A tyrosine stands out at this site, sitting in a loop just ahead of a helix that mixes greasy and basic side chains. It belongs to the target, a SUF system NifU family Fe-S cluster assembly protein from Microbacteriaceae, and the binder was an antibody Fv.

Target sequence: MSGLDDLYRELILDHSRDPQGKGDPSAEAHSHHELNPSCGDEITMGATVDESGEIASLHWEGQGCSISMASASVMSDLLAGATRDDALARIDEFREMLRSRGSIEPSERLEDAAAFQGVAKYVMRIKCAMLGWVALEACLKESAAA

Starting Fv: VH: EVQLEQSGAELMKPGASVKISCKATGYKIIDDNIEWIKQRPGHSLEWIGEIFLPLGETYYNEKVKGKVTFTADASSNTAYMQLSSLTSEDSAVYYCARNDYDDNYWGQGTTLTVSS VL: DIELTQSPATLSVTPGDSVSLSCRASQSVDEYLHWYQQKSHESPRLLIKYATTLESGIPSRFSGSGSGTDFTLSINSVETEDFGVYFCQQEDSFPYTFGGGTKLDIK

Computed backbone of the complex, before any changes:
């Protein structure tokens, strides 16, 4: 990996050590638990969308590898204050980046989350990276139905 | 050209410890995972675990928890597997491998014999 | 642990025959199933990755099919160099596991 890849590696490690958005999800309006049965990583995500359609708060807790924890942390930073619709669109963009296994240029809208492109060549790590995003997606879709 | 070269055969006594090496050439070992696989004579392959070196994380098969430790040394470009408290059941060929969506490389294997 | 059951245990064929080897998983592994060939005292050689994708450098007479729990490795027109033991491996869940193998013998 190049010096640029080393920078992405450090970003992932920093977020896993000092995760953003980590806290009690049970206080949020909608919560969802996701388990990666492949390795046992798990995240419970909670989110509250306000009357303007923006994510007013989100909190998560869980256990897992550095990628699972760091991805949830980066997602929390990226999507805090985003509208529900914009957040769902960025979740789709993140999923497409990982599904491409590194063949698609990541959207600039992913910002620091583009760092996870490098782990897409590992099937297990794709599941790790998506865990928090799938949990948030479930919260946001539930909020729209209510 | 990517190659994984393992250390030579080992003859050990029960209760001892051994460290098997896996030297990478053609890439930096810290850029990818290393998996370890055991094969007893006449048996199938048994996955021991992996070290995901980009993030320094290890995963061990529960069957070997407490017996096996994975490490690596970036300066020598070498991964290691240490087996402790050896028994005759540890007698096997041990492989290191690098595996991702695009690449699959195996070392040549290291034969470990544990006998009293 | 996900158990992979391979059948038959041994298969004897004449060069030129076409054969199919079976691997069944105890639970779904989606497409995360690989096929290896191992010759005596050699490292395993990857043939098929992710159930159906032929590994670079592997002859096109090899193909894989299936998903979920039932998988097949097919060899169209077996050559004498194809004898050895064939293993399936799942990469869906830790611990990764291998099947017991199918030995392909030449008559």
């Amino acid at each position: 990996m190049s010096g640029l890849d080393d920078l992405y590696r450090e970003l992932i490690l920093d977020h896993s050590r000092d995760p953003q958005g980590k806290g009690d999800p049970s206080a949020e309006a909608h919560s969802h638990h996701e388990l990666n049965p492949s390795c046992g990583d798990e995240i419970t995500m909670g989110a509250t969308v306000d009357e303007s359609g923006e994510i007013a708060s989100l909190h998560w807790e869980g256990q897992g590898c550095s990628i699972s924890m760091a991805s949830a942390s980066v997602m929390s930073d990226l999507l805090a204050g985003a509208t529900r619709d914009d957040a769902l669109a960025r979740i789709d963009e993140f999923r497409e980046m990982l599904r491409s296994r590194g063949s698609i240029e990541p959207s600039e809208r992913l910002e620091d989350a583009a760092a996870f492109q490098g782990v897409a060549k590992y099937v297990m790590r794709i599941k790790c990276a998506m865990l928090g995003w799938v949990a948030l997606e479930a919260c946001l879709k539930e909020s729209a139905a209510a | 050209e990517v190659q994984l070269e393992q250390s030579g055969a080992e003859l050990m006594k029960p209760g001892a410890s051994v460290k098997i090496s896996c030297k990478a050439t053609g890439y930096k070992i810290i850029d990818d995972n290393i998996e370890w696989i055991k094969q007893r004579p006449g048996h199938s392959l048994e996955w021991i675990g992996e070290i995901f070196l980009p993030l320094g994380e290890t995963y061990y098969n529960e069957k070997v928890k407490g017996k096996v430790t994975f490490t690596a040394d970036a300066s020598s470009n070498t991964a290691y597997m240490q087996l402790s408290s050896l028994t005759s059941e540890d007698s096997a060929v041990y492989y290191c491998a690098r595996n991702d969506y695009d690449d699959n490389y195996w070392g040549q294997g290291t034969t470990l014999t544990v006998s009293s | 642990d996900i158990e992979l059951t391979q059948s038959p245990a041994t298969l004897s064929v004449t060069p030129g025959d076409s054969v199919s080897l079976s691997c069944r998983a105890s639970q779904s592994v989606d497409e995360y199933l690989h096929w290896y060939q191992q010759k005596s005292h050699e490292s395993p050689r990857l043939l098929i990755k992710y159930a159906t994708t032929l590994e670079s450098g592997i002859p096109s007479r090899f193909s894989g099919s299936g998903s979920g729990t039932d998988f097949t490795l097919s060899i169209n027109s077996v050559e004498t160099e194809d004898f050895g033991v064939y293993f399936c491996q799942q990469e869906d869940s830790f611990p990764y596991t291998f099947g017991g193998g199918t030995k392909l013998d030449i008559k």

All structures and outcomes here were computed, and no affinity was measured. Numbering is sequential along each chain, and residues without a heavy-chain or light-chain label belong to the target.

The first variant, heavy-chain L55S/Y101N, replaced a leucine lying against I12, L13 and I67 and a tyrosine resting on R101 and K121. Predicted affinity went down. The asparagine kept both partners, but the serine only grazed S66, so the uncovered hydrophobic patch was the likelier cost.

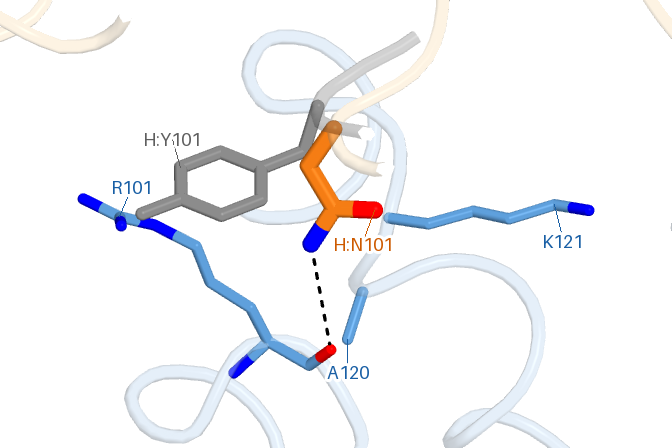
Heavy-chain Y101N beside R101, A120 and K121, with the old side chain gray, the new one orange and target residues blue. The close-ups each come from a single predicted structure, whose polar contacts are dashed; the discussion ignores those that don't recur across predictions.

Next, heavy-chain N33Q and light-chain S93Y changed residues that brushed Y122 and lay against S38, respectively. Modeled affinity came out higher, and this became the running best. The glutamine settled onto Y122 and the tyrosine covered P37 as well as S38; extra reach at either position may have helped.

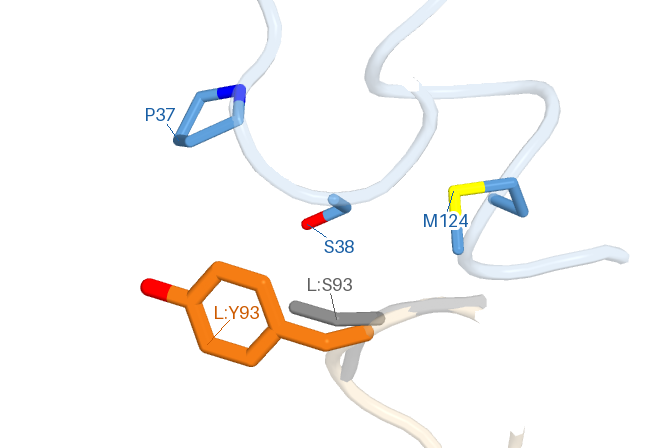
Light-chain S93Y with P37, S38 and M124.

Heavy-chain F52L/P54L came with light-chain Y93R/F94L. The old heavy-chain pair touched Y122, R125, L4 and R9, and the light-chain pair P37, S38, C39 and M124. After these swaps, the Fv was predicted to bind far more loosely. The leucines replacing phenylalanine lost Y122, C39 and M124, suggesting that broad rings filled those spaces better.

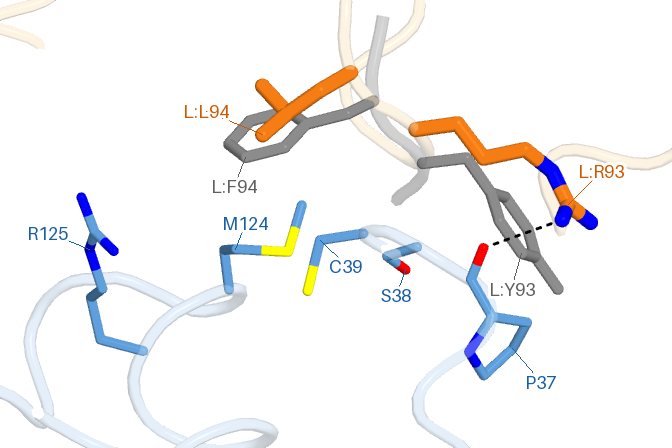
Light-chain F94L/Y93R near P37, S38, C39, M124 and R125.

In heavy-chain D31S/D32Y/L55F/N99S, the main contacts at stake were the second aspartate's bonds to K121 and Y122 and the leucine's hydrophobic patch, which now included L4. The modeled complex suggested tighter binding, and all four swaps were carried forward. Heavy-chain S31 and Y32 hydrogen-bonded to the target's N-terminal backbone, while heavy-chain F55 extended the patch to R9 and S66. Together these apparently outweighed the lost salt bridges to K121.

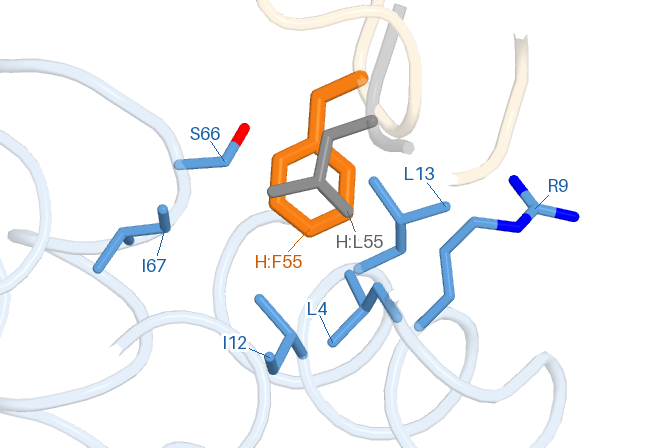
Heavy-chain L55F among L4, R9, I12, L13, S66 and I67.

Heavy-chain S31L/Y32T/P54W/D100Q altered the residues holding M1 through L4, the proline on L4 and R9, and an aspartate against K121 and Y122. Relative to the running best, it was predicted to bind worse. The tryptophan found I12, G118 and V119, but the N-terminal backbone bonds disappeared, perhaps the greater loss.

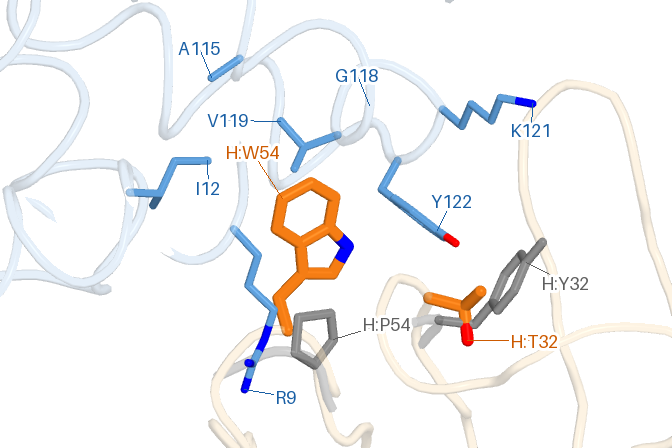
Heavy-chain P54W/Y32T with R9, I12, V119 and Y122.

Heavy-chain G26V/F55Y/E57Q changed a glycine grazing M1, the phenylalanine on the patch and a glutamate hydrogen-bonded to S66. Predicted affinity fell sharply. The tyrosine kept only I12, L13 and I67, and the glutamine only C65. A poorly accommodated hydroxyl or the lost S66 bonds could each have contributed.

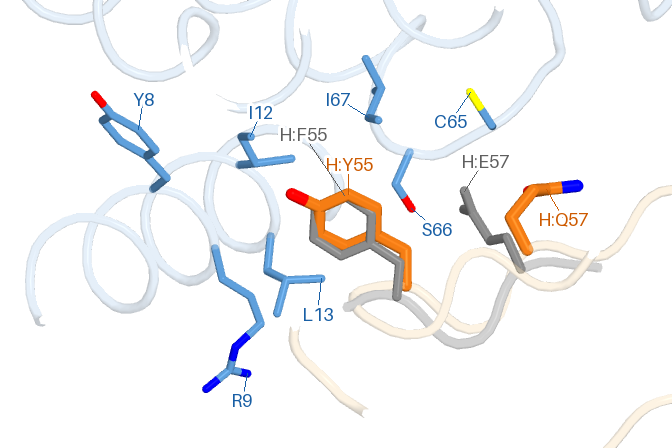
Heavy-chain F55Y/E57Q near I12, L13, C65, S66 and I67.

Heavy-chain K28M/F55D paired a swap away from the target with another at the patch-covering phenylalanine. Computed affinity turned out lower. The methionine touched nothing, and the aspartate traded all the packing for hydrogen bonds to Y8 and S66. A carboxylate probably made a poor cover for aliphatic side chains.

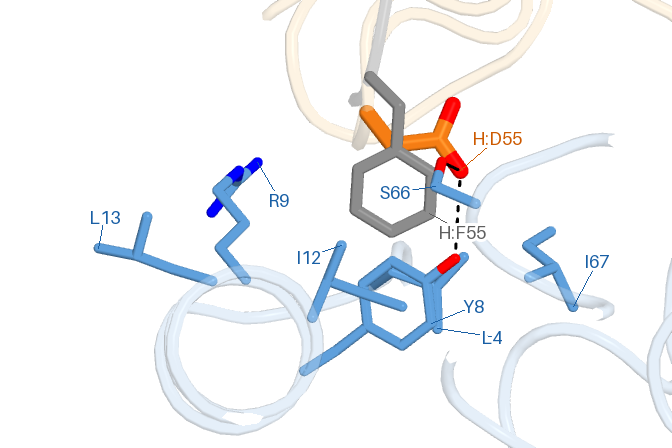
Heavy-chain F55D with Y8, I12, L13, S66 and I67.

Heavy-chain Y27I/F55N and light-chain Y96I replaced that same ring and two tyrosines, the first without steady contact and the second skimming M124. Afterward, the Fv was expected to bind much more weakly. The asparagine held just I12 and S66, the pose shifted, and heavy-chain S31 let go of G3 and L4. The tyrosines may also have been supporting the antibody's loops.

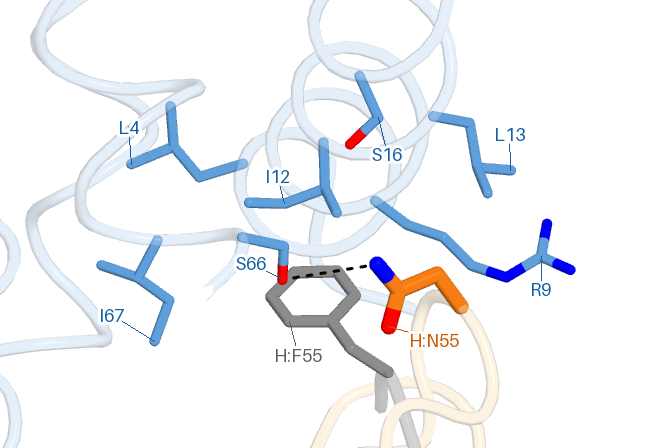
Heavy-chain F55N beside I12, L13, S66 and I67.

Heavy-chain Y32N and light-chain E91L exchanged the tyrosine on M1, S2 and G3 and a glutamate against V123. The model pointed to looser binding. The asparagine bonded to Y122 instead, and the leucine hardly reached V123. Heavy-chain D100 regained its K121 salt bridge, which seemingly could not repay those losses.

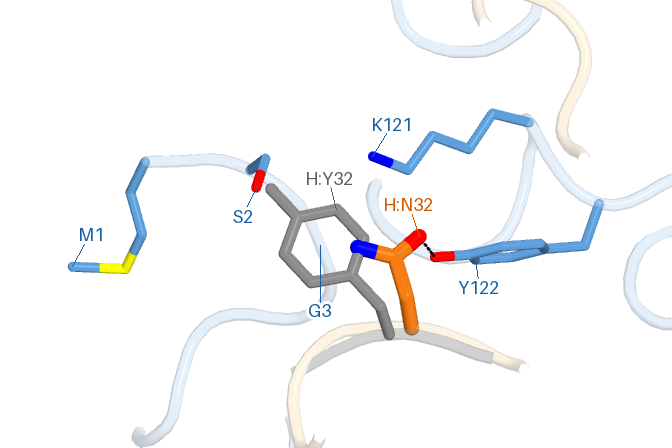
Heavy-chain Y32N with M1, S2, G3, K121 and Y122.

Heavy-chain F52W and light-chain D92E/F94W enlarged the residues on I67, Y122 and R125, on K127, and on S38, C39 and M124, respectively. Against the running best, predicted binding was worse. The glutamate kept the K127 salt bridge and both tryptophans packed well, so contacts explain little, although heavy-chain Q33 lost its Y122 backbone bond and heavy-chain Y59 left R125.

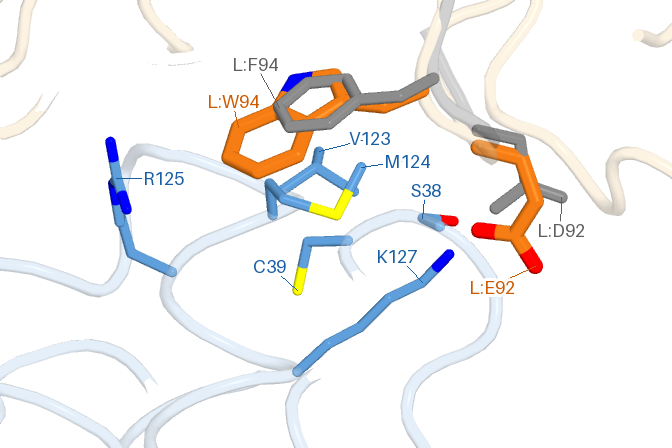
Light-chain F94W/D92E near S38, C39, M124, R125 and K127.

Heavy-chain L53V and light-chain D30S/E31D involved only residues without steady target contact. Predicted affinity rose, making this the running best. The new side chains made no contact either, but heavy-chain I30 met R9, heavy-chain F52 reached L4, and heavy-chain S31 added a hydrogen bond to the L4 backbone. The effect was presumably indirect, perhaps through loop positioning.

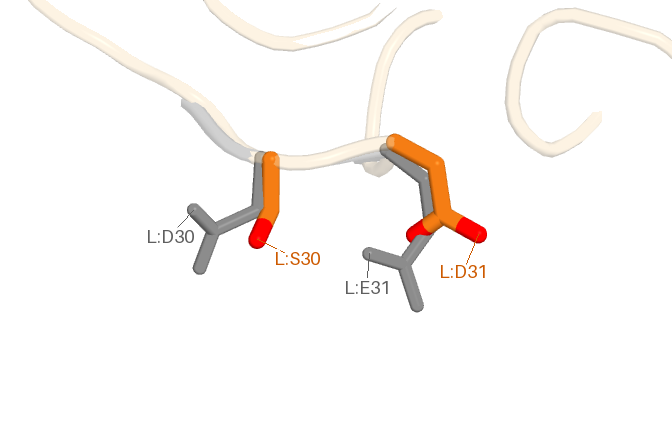
Light-chain E31D/D30S, with no target residue close enough to draw.

Heavy-chain P54Y/Y101Q replaced the proline on L4 and R9 and the tyrosine on R101 and K121. Modeled affinity proved far lower. The glutamine preserved its predecessor's contacts, whereas the new tyrosine bonded to the D5 and R9 backbone and heavy-chain S31 lost G3 and L4. Added bulk may have displaced the target's N-terminus.

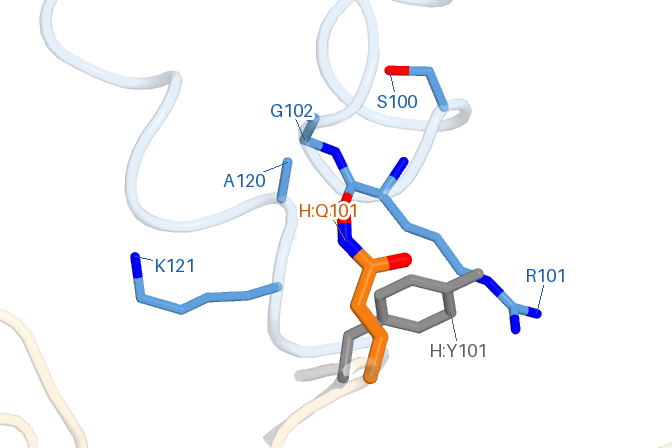
Heavy-chain Y101Q beside R101, A120 and K121.

Heavy-chain Y32W and light-chain D92S/F94I changed the residues on S2 and G3, on K127, and on S38, C39 and M124. With these, the Fv was predicted to bind far less tightly. The tryptophan added K121 and Y122, but the K127 salt bridge, the M124 packing and the backbone bond to L4 all went, plausibly weakening both ends of the interface.

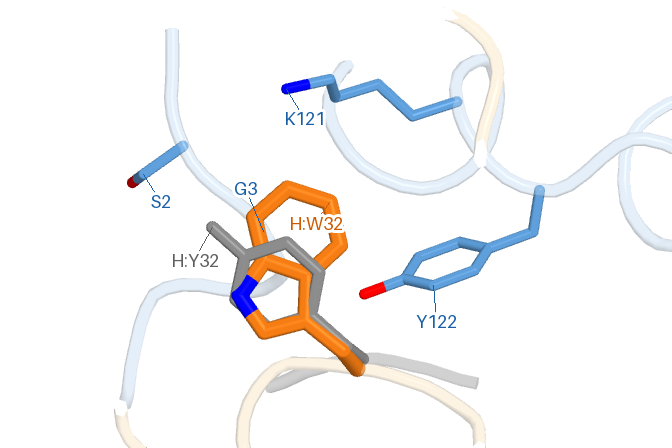
Heavy-chain Y32W with S2, G3, K121 and Y122.

Heavy-chain S31N/Q33N/F55V altered the contacts with G3 and L4, with Y122, and with the hydrophobic patch. The modeled complex indicated weaker binding. Heavy-chain N33 still held Y122, but heavy-chain N31 lost the L4 bonds and the valine reached only L13 and I67. Being hydrophobic was probably not enough without size.

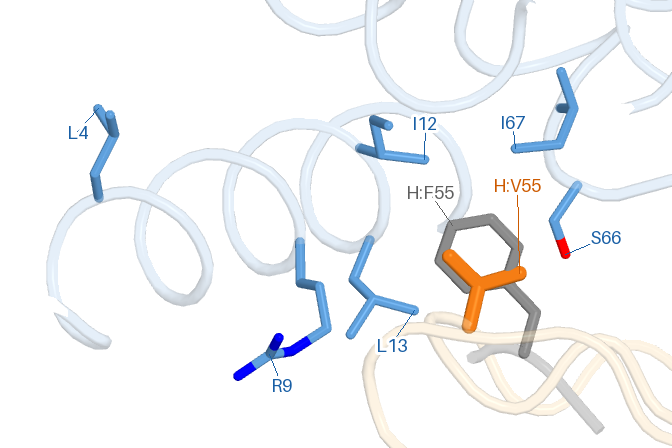
Heavy-chain F55V among L4, R9, I12, L13, S66 and I67.

Heavy-chain I30Y/Q33V/Y59I and light-chain Y96R replaced residues that lay on R9, held Y122, engaged C39 and R125, and skimmed M124, in that order. Compared with the running best, binding was predicted to be worse. R9, Y122 and M124 stayed engaged, but the new isoleucine scarcely touched R125 and heavy-chain F52 left it too. Exposing that arginine may have mattered, as may the lost salt bridge from heavy-chain D102 to K121.

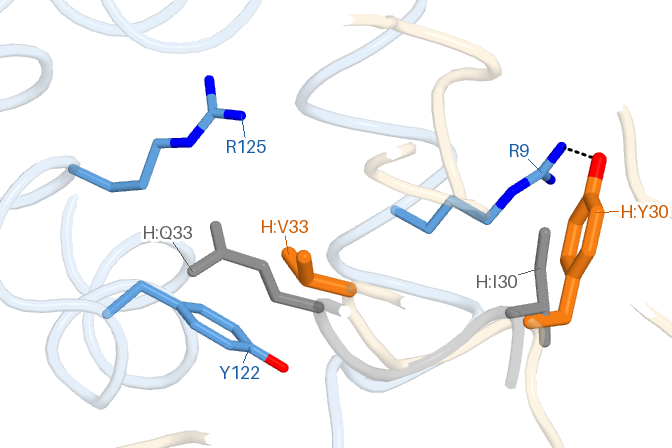
Heavy-chain Q33V/I30Y near R9, Y122 and R125.

Heavy-chain F52D/S99D and light-chain Y93F/Y96T changed the ring spanning L4, I67, Y122 and R125, plus three residues with only glancing contacts. Predicted affinity dropped steeply. Heavy-chain D52 barely met R125 despite their opposite charges, and light-chain F93 packed on P37. Losing the central ring was the likeliest cause, though no variant isolated it.

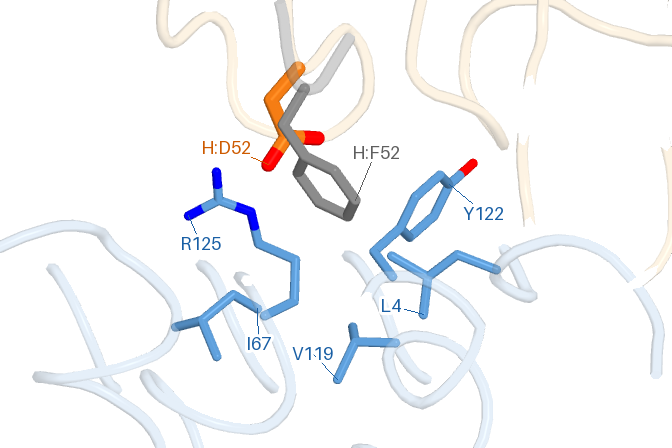
Heavy-chain F52D with L4, I67, V119, Y122 and R125.

The best design overall carried heavy-chain D31S/D32Y/N33Q/L53V/L55F/N99S and light-chain D30S/E31D/S93Y. It was predicted to bind far better than the start, with a confidently modeled interface.

Final Fv: VH: EVQLEQSGAELMKPGASVKISCKATGYKIISYQIEWIKQRPGHSLEWIGEIFVPFGETYYNEKVKGKVTFTADASSNTAYMQLSSLTSEDSAVYYCARSDYDDNYWGQGTTLTVSS VL: DIELTQSPATLSVTPGDSVSLSCRASQSVSDYLHWYQQKSHESPRLLIKYATTLESGIPSRFSGSGSGTDFTLSINSVETEDFGVYFCQQEDYFPYTFGGGTKLDIK

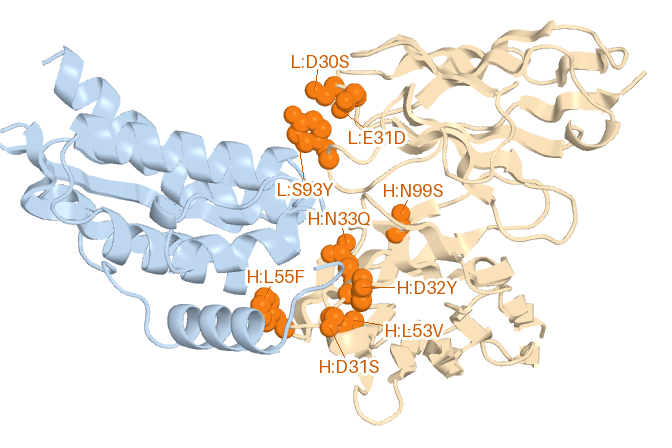
The whole final complex, with the target pale blue, the binder pale orange and side chains that differ from the start as orange spheres.

The predictions favored a phenylalanine at each of three places: heavy-chain 55 over L4, I12, L13 and I67, heavy-chain 52 against Y122 and R125, and light-chain 94 on C39 and M124. The target's N-terminus suited serine and tyrosine at heavy-chain 31 and 32, with a compact proline at heavy-chain 54. Around these, the favored design offered acids to the basic residues, with heavy-chain E50 on R125, heavy-chain D100 and D102 on K121, and light-chain D92 on K127. Heavy-chain E57 bonded to S66, heavy-chain Y59 to R125, and heavy-chain Q33 and Y101 held Y122 and K121.

Since the swaps always came in groups, single-position preferences remain inferences. Still, the predictions argued against small or polar residues on the hydrophobic patch, against shrinking or enlarging those phenylalanines, and against bulk that crowds the target's N-terminus.